Scientist: Which surface of the target does this nanobody cover? The target is a SPOR domain-containing protein from Actinocatenispora.

Target sequence: MTVVRGWWNGQDDPVRRQQVVIHERSGRWRVDHLGPRESYEYVSCADPRQADAEAARFLARGTGWRPLT

Starting nanobody: QVQLQESGGGLVQAGGSLRLSCAVSGSISEIVPMGWYRQAPGKQREFVASIYGDLMPFYRDSVKGRFTISRDNAKNTVYLQMNSLKPEDTAVYYCNALIFLPDRPGEGNYYWGQGTQVTVSS

Structure prediction before any mutation:
């Protein structure tokens, strides 16, 4: 599974830390939303446009997003 | 039943190195991220490093350049190489992973290890 893009909210505290990650394998796309409070949600996507849209929805729930690298 | 087991902690002098390991045992379908957190006495547990798949290590700023996270997917094991250790790195180190089980497709959950003590003396 290959990470295409990702963001995090700058928090080191596991209660508040969040990440949004787009990844792909063999033409299948998934967007993961990790945190807060160890929550986990994901959306399986058919293509990169849907993955971008789902990532934007997760990102809209928070602030302070920074790129993962 | 899924278990995470840390090893490799101990006592080391400032400037020294340690390598932590965390192995996942049990029947699993997928492990999403694996990572390390730490908790010093009187402090909140804090993020140290994570690795997503085989591609994206990420570190808290205070350990960047000194710590290296790596993952062996064939062994379901994550490692933390800790170099140039400082007394401020003293803590119990916990590994965690987000894991999907074969009998619960679509349901990922976090699992934690019991922790391993790292003590850095000055």
């Amino acid at each position: 599974m290959t990470v295409v893009r990702g963001w995090w909210n700058g928090q080191d505290d596991p209660v508040r830390r969040q990440q949004v990650v787009i990844h792909e394998r063999s033409g299948r796309w998934r967007v993961d939303h990790l945190g807060p409070r160890e929550s986990y949600e994901y959306v399986s996507c058919a293509d990169p446009r849907q993955a971008d849209a789902e990532a934007a929805r997760f990102l809209a729930r928070g602030t302070g997003w920074r790129p993962l690298t | 039943q899924v278990q995470l087991q840390e090893s490799g902690g101990g006592l080391v002098q400032a400037g020294g190195s340690l390598r932590l390991s965390c192995a996942v045992s049990g029947s699993i379908s997928e492990i999403v991220p694996m990572g390390w957190y730490r908790q010093a006495p009187g402090k909140q547990r804090e993020f140290v490093a994570s690795i997503y798949g085989d591609l994206m290590p990420f570190y808290r700023d205070s350990v960047k350049g000194r710590f290296t996270i790596s993952r062996d997917n064939a062994k379901n094991t994550v490692y933390l190489q800790m170099n140039s250790l400082k007394p401020e790195d003293t803590a119990v180190y916990y590994c965690n992973a987000l894991i999907f089980l074969p009998d619960r497709p679509g349901e990922g959950n976090y699992y934690w290890g019991q922790g391993t003590q790292v003590t850095v003396s000055s």

Colleague: It covers a face made of strands and nearby loops, mixing hydrophobic side chains such as Val21, Leu34 and Tyr40 with charged ones such as Asp12, Arg30 and Glu38. All structures and binding effects here are computed from modelled interfaces, not measured. Numbering runs sequentially along each chain rather than following an antibody scheme. Each step makes substitutions in the binder and is compared with the parent sequence, the best design so far.

Scientist: Would ordering Gly106→Ser + Gly108→Ala give me a better binder?

Colleague: Yes, a better one is predicted. Both CDR3 glycines only graze the target. Now Ser106 makes a backbone hydrogen bond to target Tyr42 and Ala108 rests against target Tyr40, although binder Tyr52 loses its hydrogen bond to target His23. Replacing glycines may also steady the loop, but neither substitution can take the credit alone. This becomes the parent sequence.

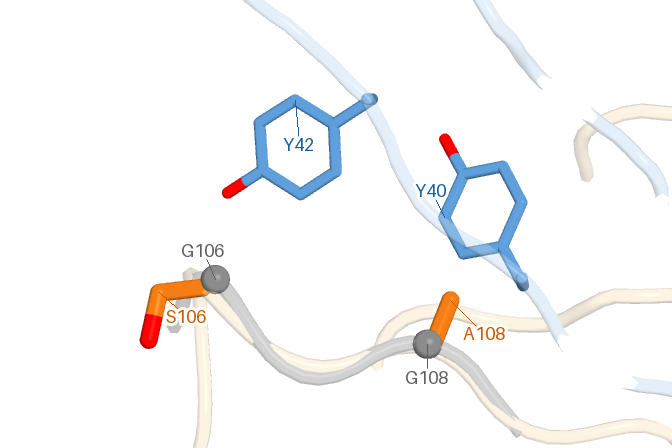
Gly106→Ser + Gly108→Ala beside target Tyr40 and Tyr42, with old side chains gray, new ones orange and target residues blue. Here and below, any dashes link polar atoms that lie close in one sampled model; the description keeps to bonds found in a majority of the models.

Scientist: Does Val32→Leu improve recognition of the target?

Colleague: No, predicted recognition worsens. In CDR1, valine just brushes target Arg30, Asp32 and Tyr40, whereas leucine presses against target Met1, Arg30 and Tyr40. The added contact doesn't explain the decline; perhaps valine's shape suits the loop better.

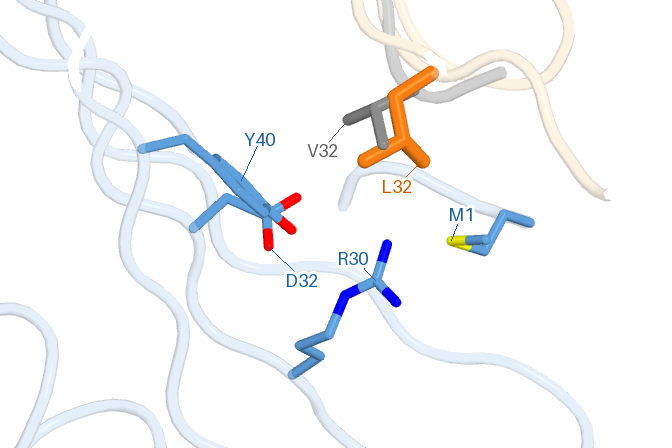
Val32→Leu with target Met1, Arg30, Asp32 and Tyr40.

Scientist: How's binding affected by Phe100→Gln?

Colleague: Negatively, in the prediction. This CDR3 phenylalanine lies against target Tyr40 and Tyr42, while glutamine only skims target Arg30 and Tyr42. The Ser106 hydrogen bond goes too, and new CDR2 contacts don't compensate. Those tyrosines probably favor a broad hydrophobic partner over a flexible amide.

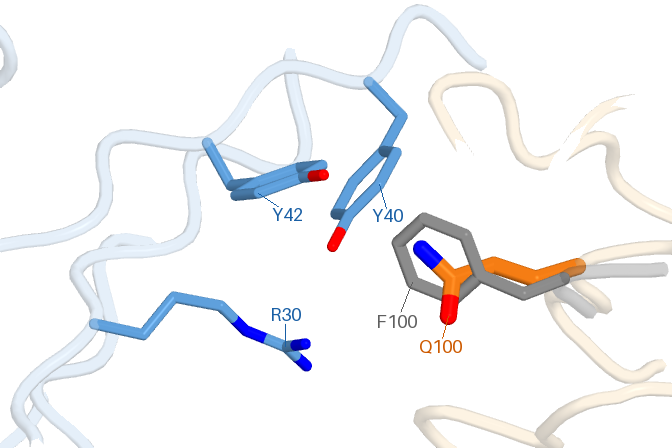
Phe100→Gln with target Arg30, Tyr40 and Tyr42.

Scientist: If Pro33→Gly + Tyr52→Phe were adopted, would it be worth keeping?

Colleague: No, predicted binding declines sharply, and no reliable complex emerges. In the parent sequence, CDR1's Pro33 grazes target Leu34, while CDR2's Tyr52 sits against target Val3, Val21 and His23 and hydrogen-bonds to target Asp32. Phenylalanine lacks the hydroxyl for that bond and glycine could loosen CDR1, so either might be responsible.

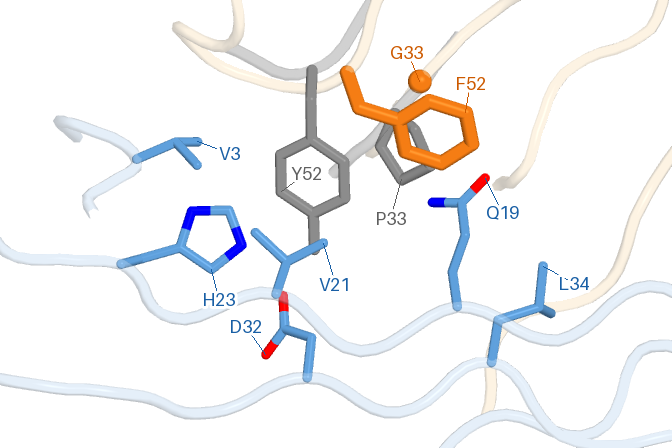
Pro33→Gly + Tyr52→Phe with target Val3, Val21, His23, Asp32 and Leu34.

Scientist: Would Met56→Arg be a better binder to order?

Colleague: Yes, it is expected to bind better. In CDR2, methionine contacts target Val3 and Leu68. Arginine instead lies against target Trp8 and forms a salt bridge with target Asp12, plausibly a good use of its long chain and positive tip. Binder Pro33 also settles onto target Leu34. In the framework, Tyr37 leaves target Pro14 to hydrogen-bond with target Glu38, and Phe47 lets go of target Asp12. The gain may reflect this whole rearrangement, and Arg56 joins the parent sequence.

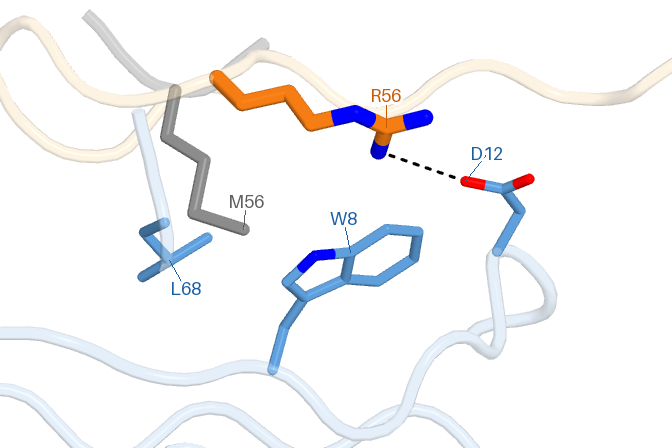
Met56→Arg with target Trp8, Asp12 and Leu68, the old binder laid onto the new pose.

Scientist: Does Ser50→Tyr + Tyr52→Asn confer better recognition?

Colleague: No, modelled recognition is far worse, with no dependable placement of the binder. CDR2's Ser50 has only a glancing contact with target Arg17. Tyr52 by now covers target Val21 and Leu34 and hydrogen-bonds to target His23 and Asp32. Asparagine may cover that patch poorly, or a bulky ring may not fit at position 50.

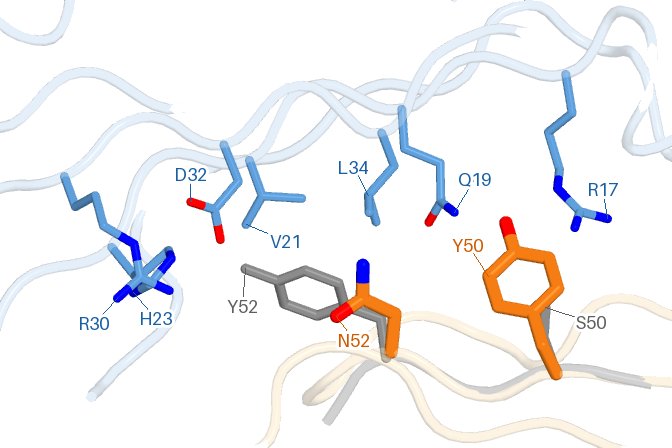
Ser50→Tyr + Tyr52→Asn laid onto the parent's pose, with target Arg17, Val21, His23, Asp32 and Leu34.

Scientist: What does Val32→Pro + Leu98→Ile do to binding?

Colleague: It is predicted to hurt badly, leaving no trustworthy pose. Val32 has little target contact, while CDR3's Leu98 leans on target Tyr40. Proline constrains the backbone and isoleucine branches closer to it than leucine does, so either could distort its loop.

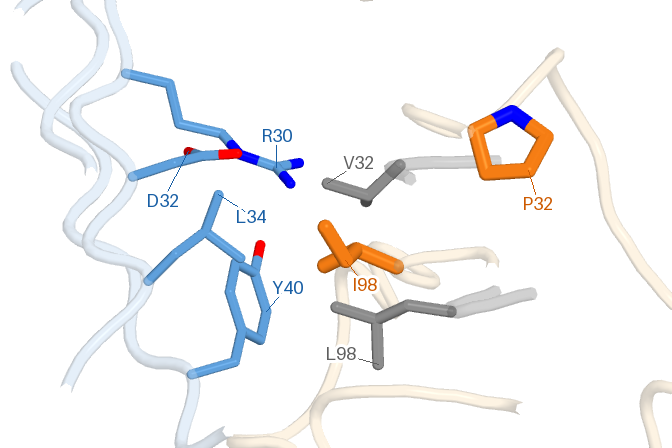
Val32→Pro + Leu98→Ile with target Arg30, Asp32, Leu34 and Tyr40.

Scientist: Would Tyr52→Met alone be worth keeping?

Colleague: No, computed binding falls steeply, and the binder can't be placed with confidence. Methionine could supply hydrophobic contact with target Val21 and Leu34, but can't reproduce tyrosine's hydrogen bonds to target His23 and Asp32. In this parent sequence, that seems too much to give up.

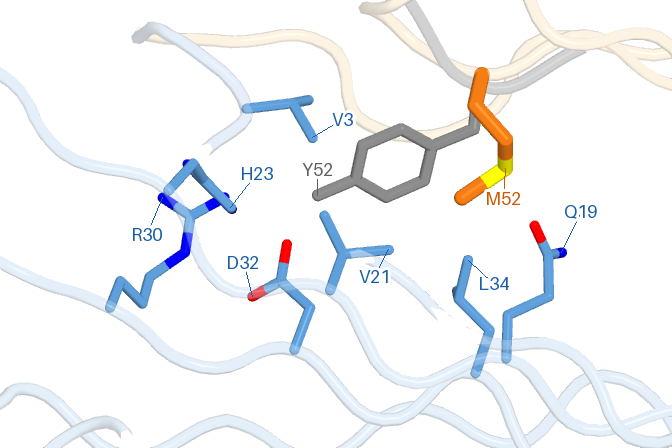
Tyr52→Met laid onto the parent's pose, with target Val21, His23, Asp32 and Leu34.

Scientist: Would ordering Tyr52→Gly + Tyr59→Leu get me a better binder?

Colleague: No, a far worse one is predicted, again without a convincing complex. Glycine leaves no side chain to cover target Val21 and Leu34 or form the hydrogen bonds. CDR2's Tyr59 hardly reaches target Asp12, so position 52 is the likelier cause, though the two aren't separated.

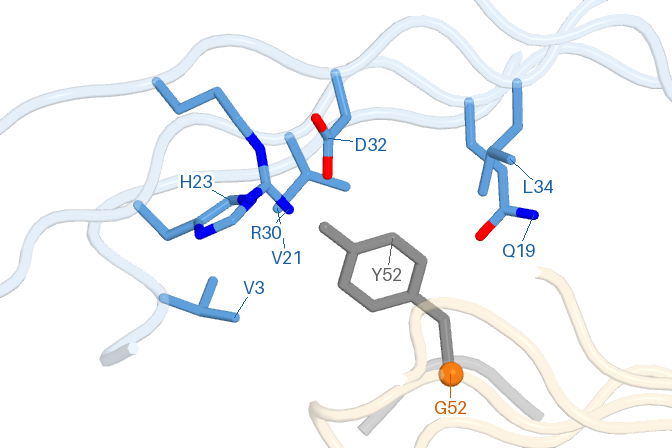
Tyr52→Gly laid onto the parent's pose, with target Val21, His23, Asp32 and Leu34.

Scientist: Does Glu30→Asp improve recognition?

Colleague: No, predicted recognition is about the same. Either acid in CDR1 forms a salt bridge with target Arg30, suggesting that charge matters more than length. Binder Phe100 gains contact with that arginine to no evident benefit, and the parent sequence keeps Glu30.

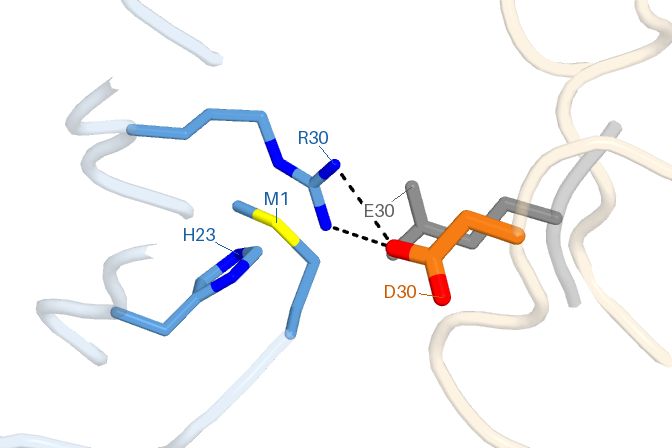
Glu30→Asp with target Met1, His23 and Arg30.

Scientist: How's binding affected by Pro33→Val + Tyr52→Met?

Colleague: Positively, by prediction. Valine takes over proline's contact with target Leu34. Methionine retains the packing against target Val21 and Leu34 without tyrosine's hydrogen bonds, and binder Glu30 gains contact with target Met1. This becomes the parent sequence.

Since Met52 alone fares so badly on the same background, Val33 makes the difference, though valine is untested by itself. The contacts don't show why; perhaps replacing proline lets the two side chains fit together around target Leu34.

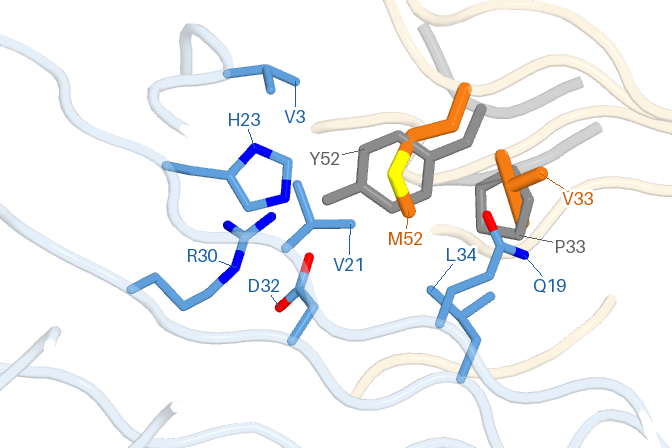
Pro33→Val + Tyr52→Met with target Val21, His23, Asp32 and Leu34.

Scientist: If Val32→Ala were adopted, would it be worth keeping?

Colleague: No, predicted binding drops a long way. Valine's light touch on target Arg30, Asp32 and Tyr40 gives way to no lasting contact. CDR3's Tyr110 loses its hydrogen bond to the backbone of target Glu38, while binder Lys64 and Glu107 gain contacts. With both larger and smaller side chains faring worse, I infer that valine helps shape the binding surface.

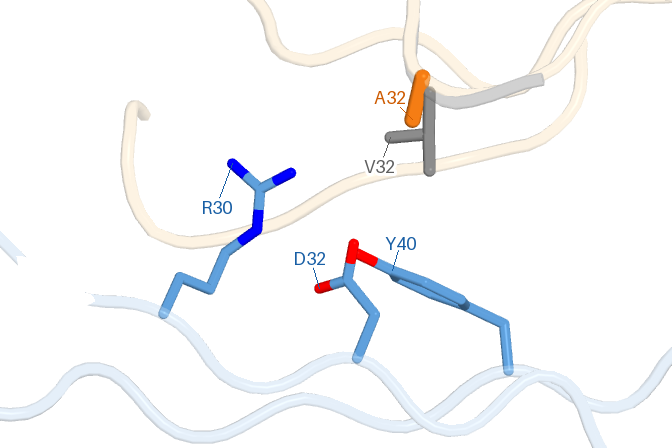
Val32→Ala with target Arg30, Asp32 and Tyr40.

Scientist: Would I get a better binder by ordering Glu30→Met + Leu55→Gly?

Colleague: No, the prediction is much worse, and the pose is uncertain. Neutral methionine can't keep the salt bridge to target Arg30. Glycine removes the CDR2 leucine that nestles among target Val3, Val21 and Leu68. Either loss could be costly.

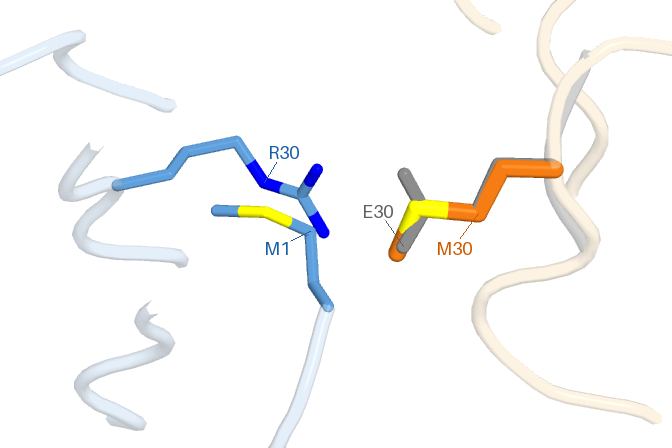
Glu30→Met laid onto the parent's pose, with target Met1 and Arg30.

Scientist: Does Val32→Leu + Ser50→Pro help recognition?

Colleague: No, modelled recognition deteriorates greatly, with no credible docking. Neither original residue does more than brush the target, so lost contacts explain little. Leu32 is already unfavorable in an earlier parent sequence, and proline could disrupt the backbone at position 50.

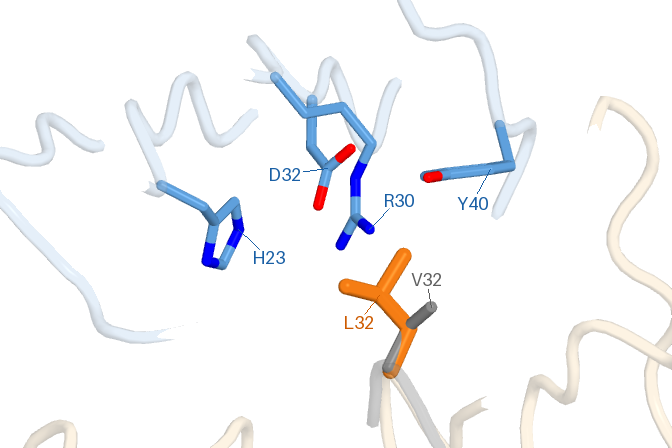
Val32→Leu laid onto the parent's pose, with target His23, Arg30, Asp32 and Tyr40.

Scientist: How does binding respond to Phe58→Leu?

Colleague: Very negatively, as computed. The CDR2 ring spans target Trp8, Arg17 and Gln19. Leucine keeps Trp8 and reaches target Leu68, but abandons Arg17 and Gln19. Binder Tyr37 also slips from target Glu38 back to Pro14. A flat aromatic face probably fits among these side chains better and helps hold the binder's orientation.

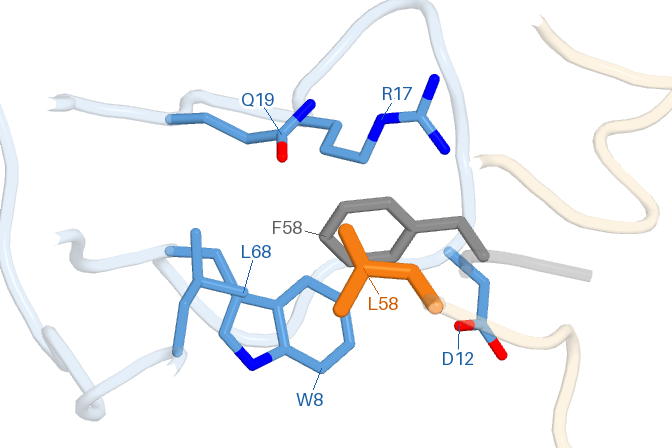
Phe58→Leu with target Trp8, Arg17, Gln19 and Leu68.

Scientist: Would Leu55→Arg + Leu98→Ile be worth adopting?

Colleague: No, predicted binding declines heavily. Arg55 finds no stable contact where leucine meets target Val3, Val21 and Leu68, while Ile98 keeps target Tyr40 and adds Leu34. The binder shifts, its framework moving toward target Pro14 and Asp12 as Tyr37 releases target Glu38. A charge facing a hydrophobic patch is the natural suspect, but Ile98 appears in another much worse pair and can't be cleared.

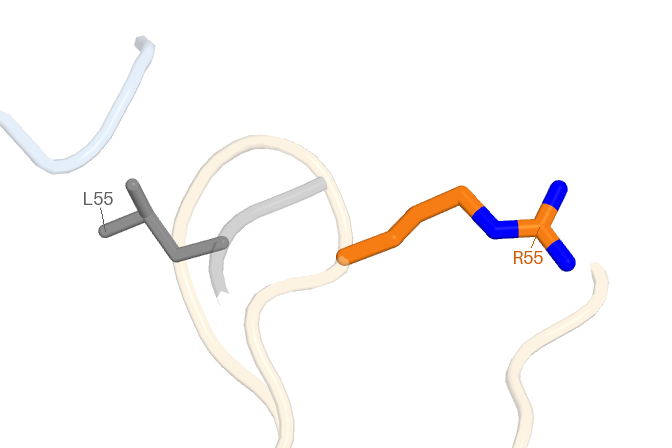
Leu55→Arg, with the old binder laid onto the new pose and no target residue close enough to draw.

Scientist: Would ordering Ser50→Ala give me a better binder?

Colleague: No, a much worse one is expected, with no well-defined complex. Serine scarcely meets target Arg17, so target contacts don't account for this. Alanine removes only the hydroxyl, which may support the binder's own structure.

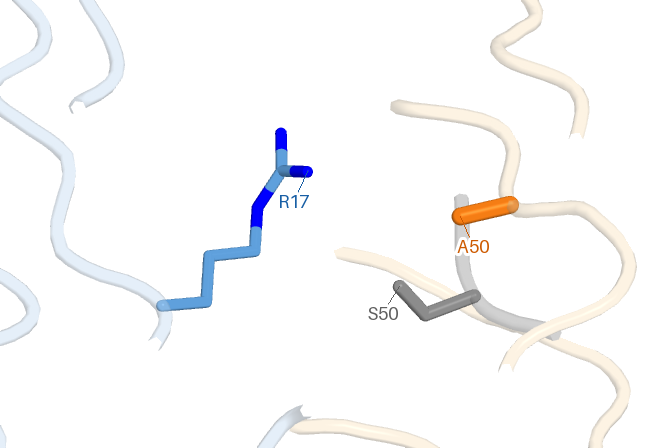
Ser50→Ala beside target Arg17.

Scientist: Which design comes out best overall?

Colleague: The one carrying Pro33→Val + Tyr52→Met + Met56→Arg + Gly106→Ser + Gly108→Ala. It is predicted to bind far better than the start, with a confidently modelled interface.

Final nanobody: QVQLQESGGGLVQAGGSLRLSCAVSGSISEIVVMGWYRQAPGKQREFVASIMGDLRPFYRDSVKGRFTISRDNAKNTVYLQMNSLKPEDTAVYYCNALIFLPDRPSEANYYWGQGTQVTVSS

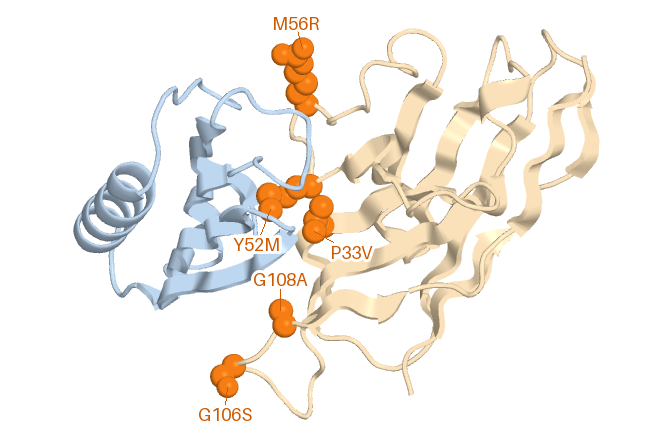
The final complex, with the target pale blue, the binder pale orange and side chains that differ from the start shown as orange spheres.

Scientist: So what does this target want from a binder?

Colleague: The predictions favor hydrophobic cover over its strands: binder Val33 and Met52 together at target Leu34, Met52 and Leu55 at target Val21, and Leu98 and Ala108 at target Tyr40. They favor aromatic rings at binder position 58, against target Trp8, Arg17 and Gln19, and at 100, against target Tyr40 and Tyr42.

Among polar contacts, they favor an acid at binder position 30 for target Arg30, with Tyr37 and Tyr110 hydrogen-bonding to target Glu38 and Ser106 to target Tyr42. Arg56 helps when introduced, although in the final model it is binder Lys64 that pairs with target Asp12, close to the like charge of binder Asp61.

They argue against removing either ring, installing Met52 while Pro33 remains and, less certainly, putting glycine or a charge at 55. They also disfavor replacing binder Val32 or Ser50, which appear to matter despite making so little contact with the target.